Mutating a nanobody against a bacterial acylphosphatase

The starting design was a 118-residue nanobody that sat against a bacterial acylphosphatase using its three binding loops, CDR1, CDR2 and CDR3, along with part of its framework. All structures and changes in binding described here were computed by a model, and none was measured.

Target sequence: MVRRVSAYYSGMVQGVGFRFTAESIAGDLGVRGWVKNLRDGRVEIVAEAEEGALKDFLGRIEQSLSRYIRDADVKWQEPTGEFSEFRIAF

Starting nanobody: QVQLVESGGGLVQAGGSLRLSCAASGSTSRIGFVGWYRQAPGKERELVAAIVLLDGSTYYADSVKGRFTISRDNAKNTVYLQMNSLKPEDTAVYYCAADLLQDLPDYWGQGTQVTVSS

Residues are numbered sequentially along each chain, without an antibody numbering scheme. The interface centered on the target's loop from Q14 to G17 and the following helix, which carries R19 and F20. Binder residues F33, Y37, A97, D99, D106 and W108 gathered around target F20. CDR2 reached toward target R67 and Y68, while CDR3 extended along target N37, L38 and R39. This nanobody was the first working design, meaning the best so far, from which each mutant was made and against which it was judged.

The first mutation was D55I in CDR2. The aspartate had formed a salt bridge with target R67, and had both hydrogen bonded to and rested against target Y68. The model scored this mutant as strongly detrimental. It could not place the nanobody reliably on the target. Isoleucine has no charge and its side chain cannot hydrogen bond, so it probably removed a polar anchor.

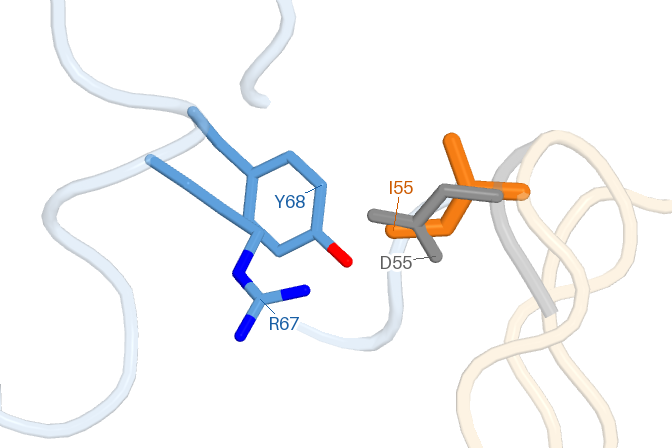
D55I beside target R67 and Y68, with the old side chain in gray, the new one in orange and target residues in blue. The close-ups each come from a single predicted structure, whose polar contacts are dashed; a bond that most other predictions lack is treated as absent in the text.

L100F enlarged a CDR3 leucine that had only grazed target Q14 and G15. The model suggested that this hindered recognition of the target. The backbone of F100 hydrogen bonded to target N37 and to the backbone of target G15, but binder D55 no longer lay against target Y68. Accommodating the ring may have cost some of the fit at CDR2.

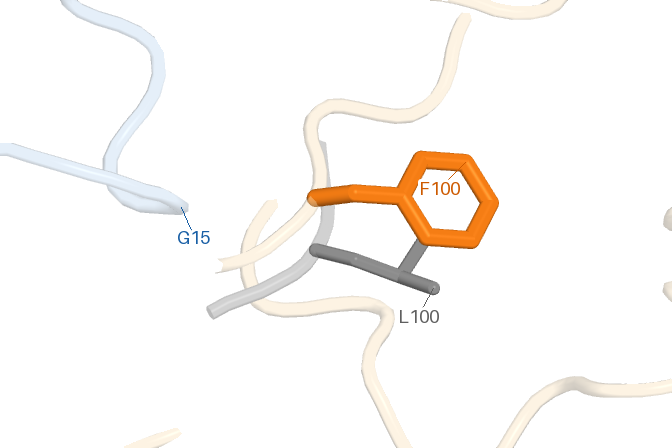
L100F beside target G15.

F33M changed the CDR1 phenylalanine that lay against target V16, G17 and F20 and shared a backbone hydrogen bond with target G15. This mutant was predicted to bind far less strongly. No dependable arrangement of the complex emerged. Methionine is also hydrophobic, but its flexible chain probably could not stand in for a flat, rigid ring.

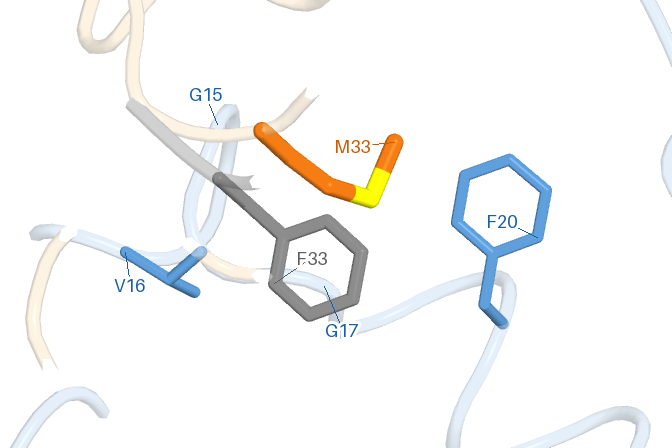
F33M with target V16, G17, F20 and G15.

The next mutant combined F33I, at that same site, with D103E in CDR3, where the aspartate's backbone had hydrogen bonded to target N37. The computed verdict was severely detrimental. The model found no convincing way to seat the nanobody, and this mutant alone could not show which mutation was responsible.

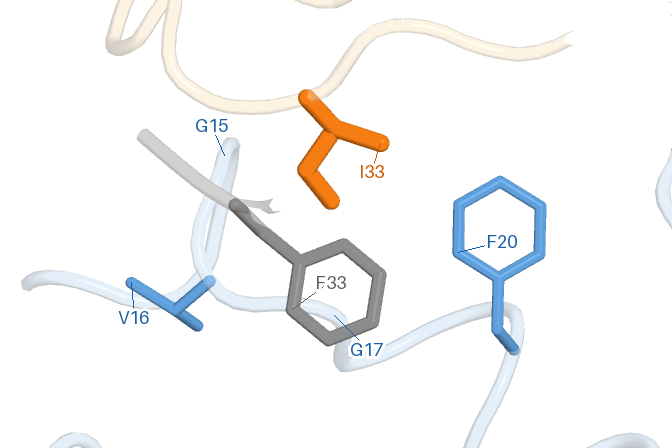
F33I with target G15, V16, G17 and F20.

D99T and D103P were then made together in CDR3. D99 had hydrogen bonded to the backbone of target G15 and G17, pressed against those glycines and F20, and formed a salt bridge with target R19. D103 had its backbone bond to target N37. The model suggested that the pair greatly hindered recognition, and it left the binding geometry unresolved. Threonine lacks the negative charge, while proline restricts the backbone and removes its amide hydrogen, so either could have done the damage.

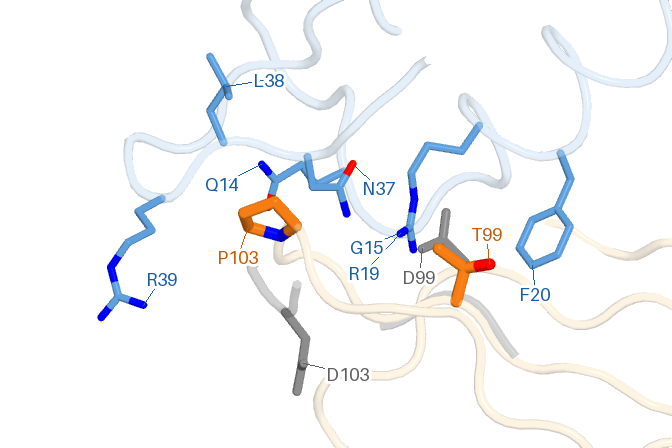
D99T and D103P laid onto the working design's pose, near target Q14, G15, R19, F20, N37, L38 and R39.

F33I was next tried alone, again replacing the ring that met target V16, G17 and F20. The mutant was expected to bind much less strongly, and its placement was uncertain. F33I was therefore enough to produce a large loss without D103E. A short, branched side chain apparently covered this surface no better than methionine had.

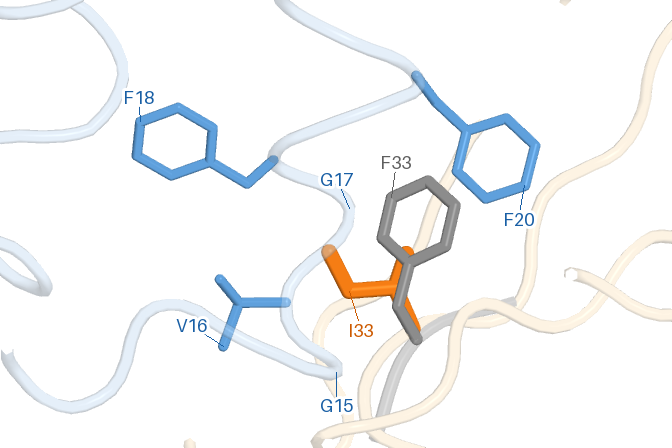
F33I laid onto the working design's pose, near target G15, V16, G17, F18 and F20.

Another CDR3 mutant paired D103Y with P105Q. D103 had reached target N37 through its backbone, and P105 had only brushed target R19 and F90. The model scored the pair as inconsequential, and it was not kept. Y103 retained the bond to target N37 and Q105 settled against target F90, while binder D55 lost its packing with target Y68. Position 103 may have accepted such a different side chain because its contact ran through the main chain.

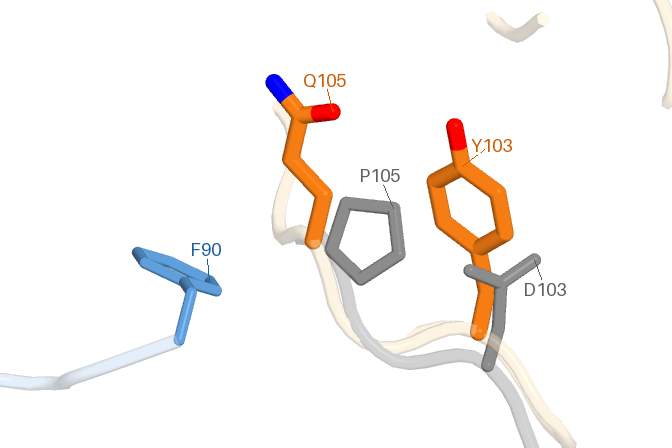
D103Y and P105Q with target F90.

D106Q replaced a CDR3 aspartate that rested against target F20 and F90. The model suggested that this hindered recognition. It offered no trustworthy structure to explain why. Glutamine is longer and neutral, so crowding or a weaker attraction to nearby target R19 were both possible. The starting nanobody remained the working design.

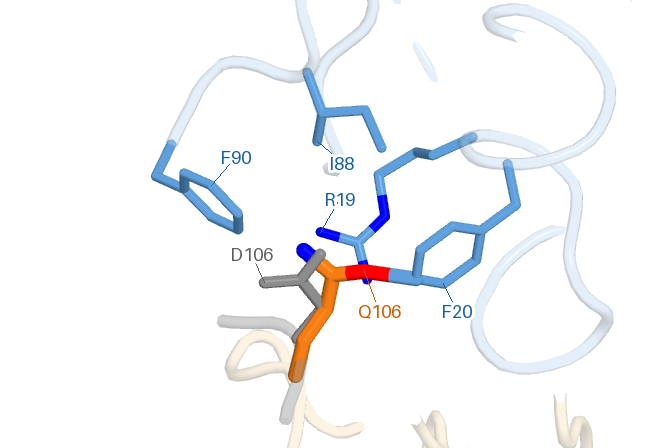
D106Q among target R19, F20, I88 and F90.

D99E lengthened, by one methylene group, the CDR3 acid that engaged target G15, G17, R19 and F20. This mutant was predicted to bind more strongly, and it became the working design. E99 kept the hydrogen bonds to the glycines and the salt bridge with target R19, and also hydrogen bonded to target N37. Elsewhere, binder Y59 gained a hydrogen bond to target S24, and binder D106 a salt bridge with target R19. In exchange, binder D55 lost its salt bridge, A97 its contact with target F20, and L104 its backbone bond to target R19. Keeping the charge while extending its reach probably allowed a favorable rearrangement.

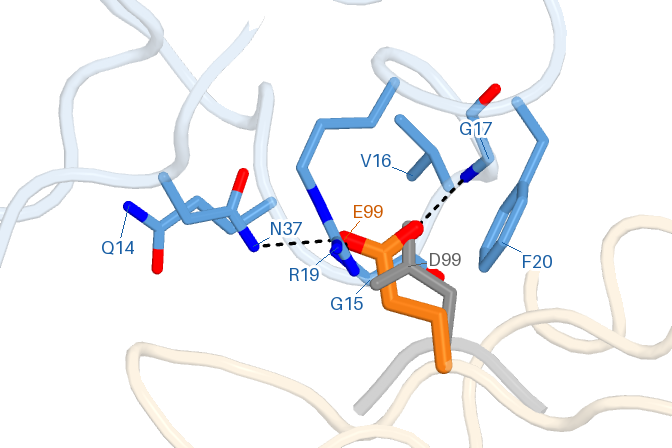
D99E among target Q14, G15, V16, G17, R19, F20 and N37.

F33Y and D103Q came next. F33 still lay against target V16, G17 and F20, while the backbone of D103 now bonded to target Q14. The computed verdict was that the pair made little difference, so it was set aside. Y33 reproduced the phenylalanine's contacts, and Q103 leaned on target L38 and R39. Binder E99 shifted from target G15 toward the backbone of target F18 and R19, and binder Y59 let go of target S24. Tyrosine was probably tolerated because it preserved the aromatic ring.

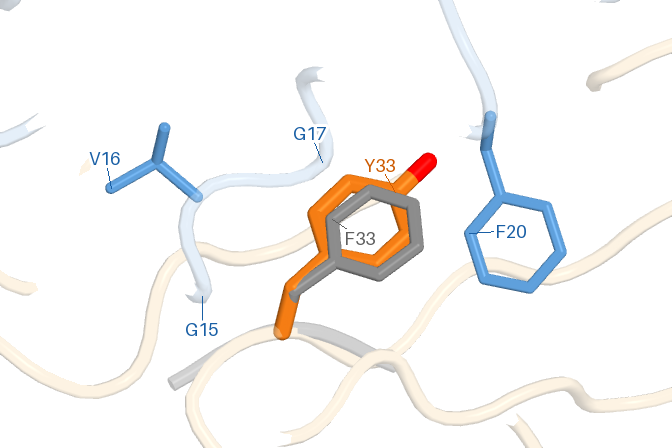
F33Y with target G15, V16, G17 and F20.

V52Y altered a CDR2 valine tucked against target V16 and Y68. The model suggested that this badly hindered recognition, and it could not settle on a bound arrangement. A space suited to valine was probably too tight for tyrosine.

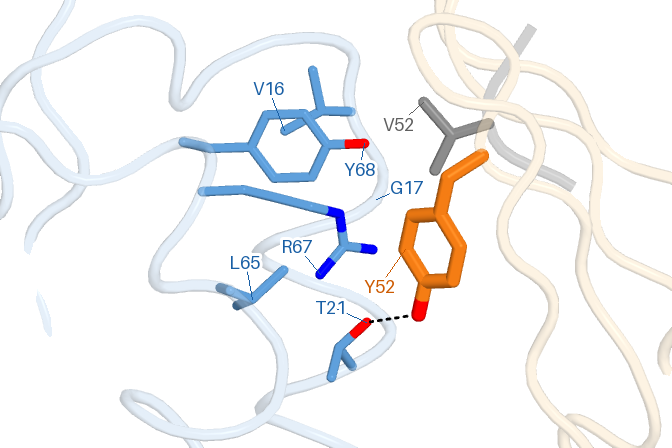
V52Y among target V16, G17, T21, L65, R67 and Y68.

F33E and V52L together changed the ring on target V16, G17 and F20 and the valine on target V16 and Y68. The mutant was expected to bind less strongly. The nanobody shifted, with E33 bonding to the backbone of target V16 and G17 and pairing with target R19, while L52 covered target V16, G17 and F20. Binder Y37, E44 and A50 gained contacts with target F90, R87 and F20, respectively, but binder D55, S57 and Y59 lost their hydrogen bonds to the target. The new contacts apparently did not repay those losses, although neither mutation could be blamed alone.

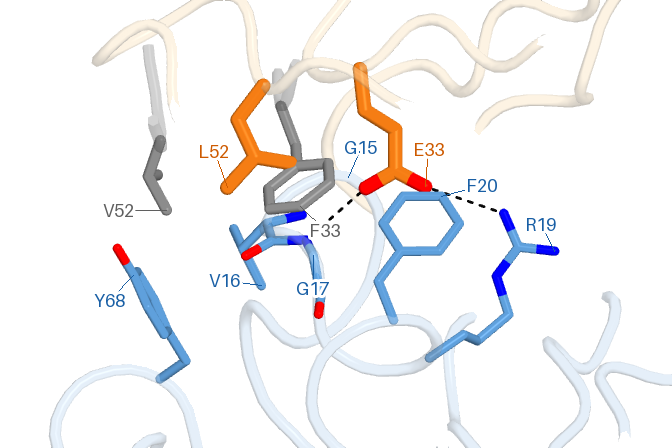
F33E and V52L with target G15, V16, G17, R19, F20 and Y68.

L101F replaced a CDR3 leucine that sat against target G15. The model scored this mutant as highly detrimental. No reliable complex was obtained, so contacts could not explain the loss. One possibility was that the loop, as it stood, could not accommodate the ring.

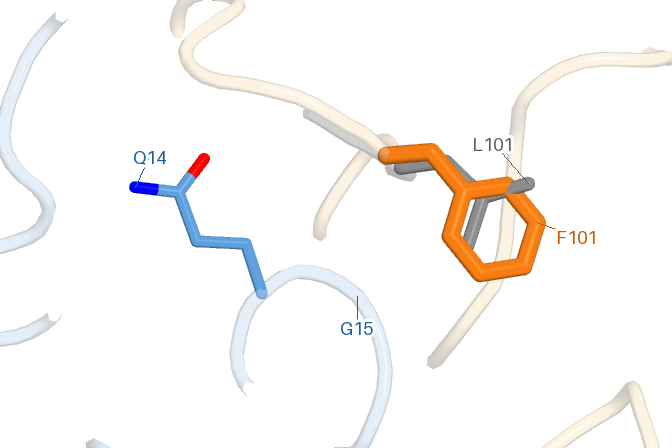
L101F beside target Q14 and G15.

The following mutant combined L101F, at that contact with target G15, with P105S, at a proline that had no lasting contact with the target. The model suggested that the pair enhanced recognition, and both mutations joined E99 in the working design. F101 rested on target G15, while S105 made no consistent contact. Binder D55 regained its salt bridge with target R67, and binder L104 and D106 gained packing against target N37 and F90, respectively. Only P105S separated this mutant from the previous one, so removing the rigid proline may have let the loop adjust around the ring. P105S was never tested alone.

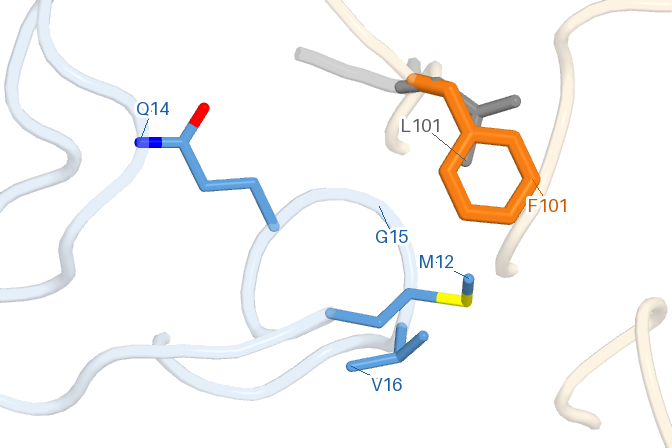
L101F with target M12, Q14, G15 and V16.

E99D then restored the original aspartate, where glutamate had been contacting target G15, G17, R19, F20 and N37. This mutant was predicted to bind far more strongly, and it became the working design. D99 hydrogen bonded to the backbone of target G15, V16 and G17 and kept the salt bridge with target R19. Binder A97 returned to target F20, and the backbones of binder D103 and L104 again bonded to target N37 and R19, respectively. The hydrogen bond from binder Y59 and the salt bridge from binder D106 were lost. Since glutamate had been favored earlier, the best length for this acid seemed to depend on the surrounding loop, now carrying F101 and S105.

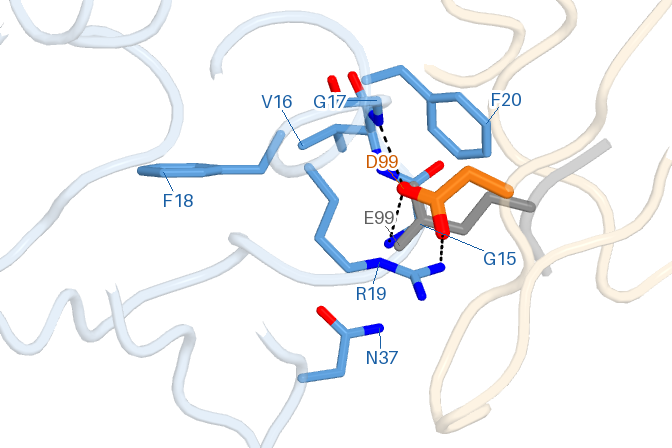
E99D among target G15, V16, G17, F18, R19, F20 and N37.

L104D changed the CDR3 leucine that lay along target N37, L38 and R39 and bonded through its backbone to target R19. The computed verdict was strongly detrimental. D104 formed a salt bridge with target R39 but gave up the leucine's contacts. Binder D99 also lost its bond to target V16, and binder D106 its packing against target F20. An ion pair, which competes with water, was probably a poor trade for a leucine that helped seat the loop.

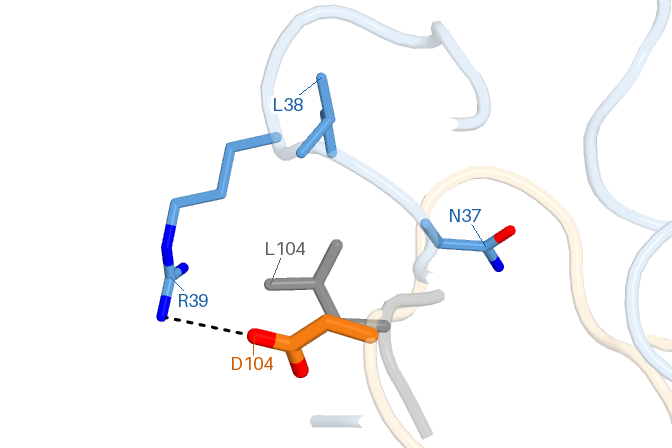
L104D beside target N37, L38 and R39.

The best design overall was the one reached with E99D. It differed from the start only by L101F and P105S, yet was predicted to bind far better. In its confidently modelled interface, the backbone of binder S105 also hydrogen bonded to target R19, and binder L47 touched target S24.

Final nanobody: QVQLVESGGGLVQAGGSLRLSCAASGSTSRIGFVGWYRQAPGKERELVAAIVLLDGSTYYADSVKGRFTISRDNAKNTVYLQMNSLKPEDTAVYYCAADLFQDLSDYWGQGTQVTVSS

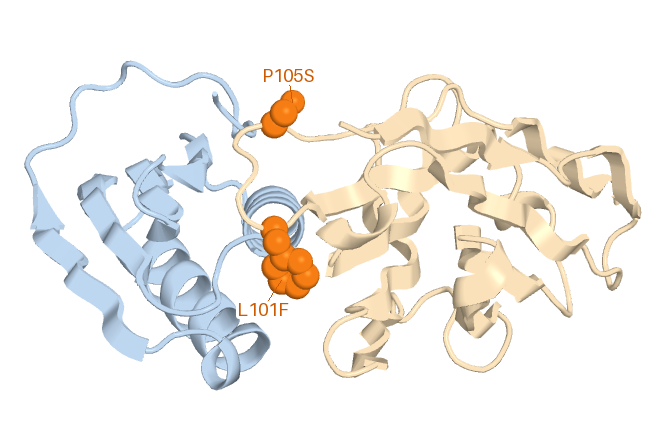
The whole final complex, with the target in pale blue, the binder in pale orange and the side chains that differ from the start as orange spheres.

Taken together, the predictions favored a binder that offered an acid to the target's G15 to G17 backbone and R19 while surrounding target F20. Binder position 99 supplied that acid, with aspartate preferred in the final loop. Position 33 did best with an aromatic ring against target V16, G17 and F20. Around this core, the model favored a compact valine at binder position 52, aspartate at 55 facing target R67 and Y68, leucine at 104 along target N37 to R39, and aspartate at 106. Phenylalanine at 101 was favored with serine at 105, and position 103 appeared to tolerate tyrosine or glutamine.

The changes to avoid in the binder, by these predictions, were removing the ring at 33, putting a bulky ring at 52 or 100, replacing the acids at 55 or 106 with neutral residues, placing an acid at 104, combining threonine at 99 with proline at 103, and introducing F101 while P105 remained.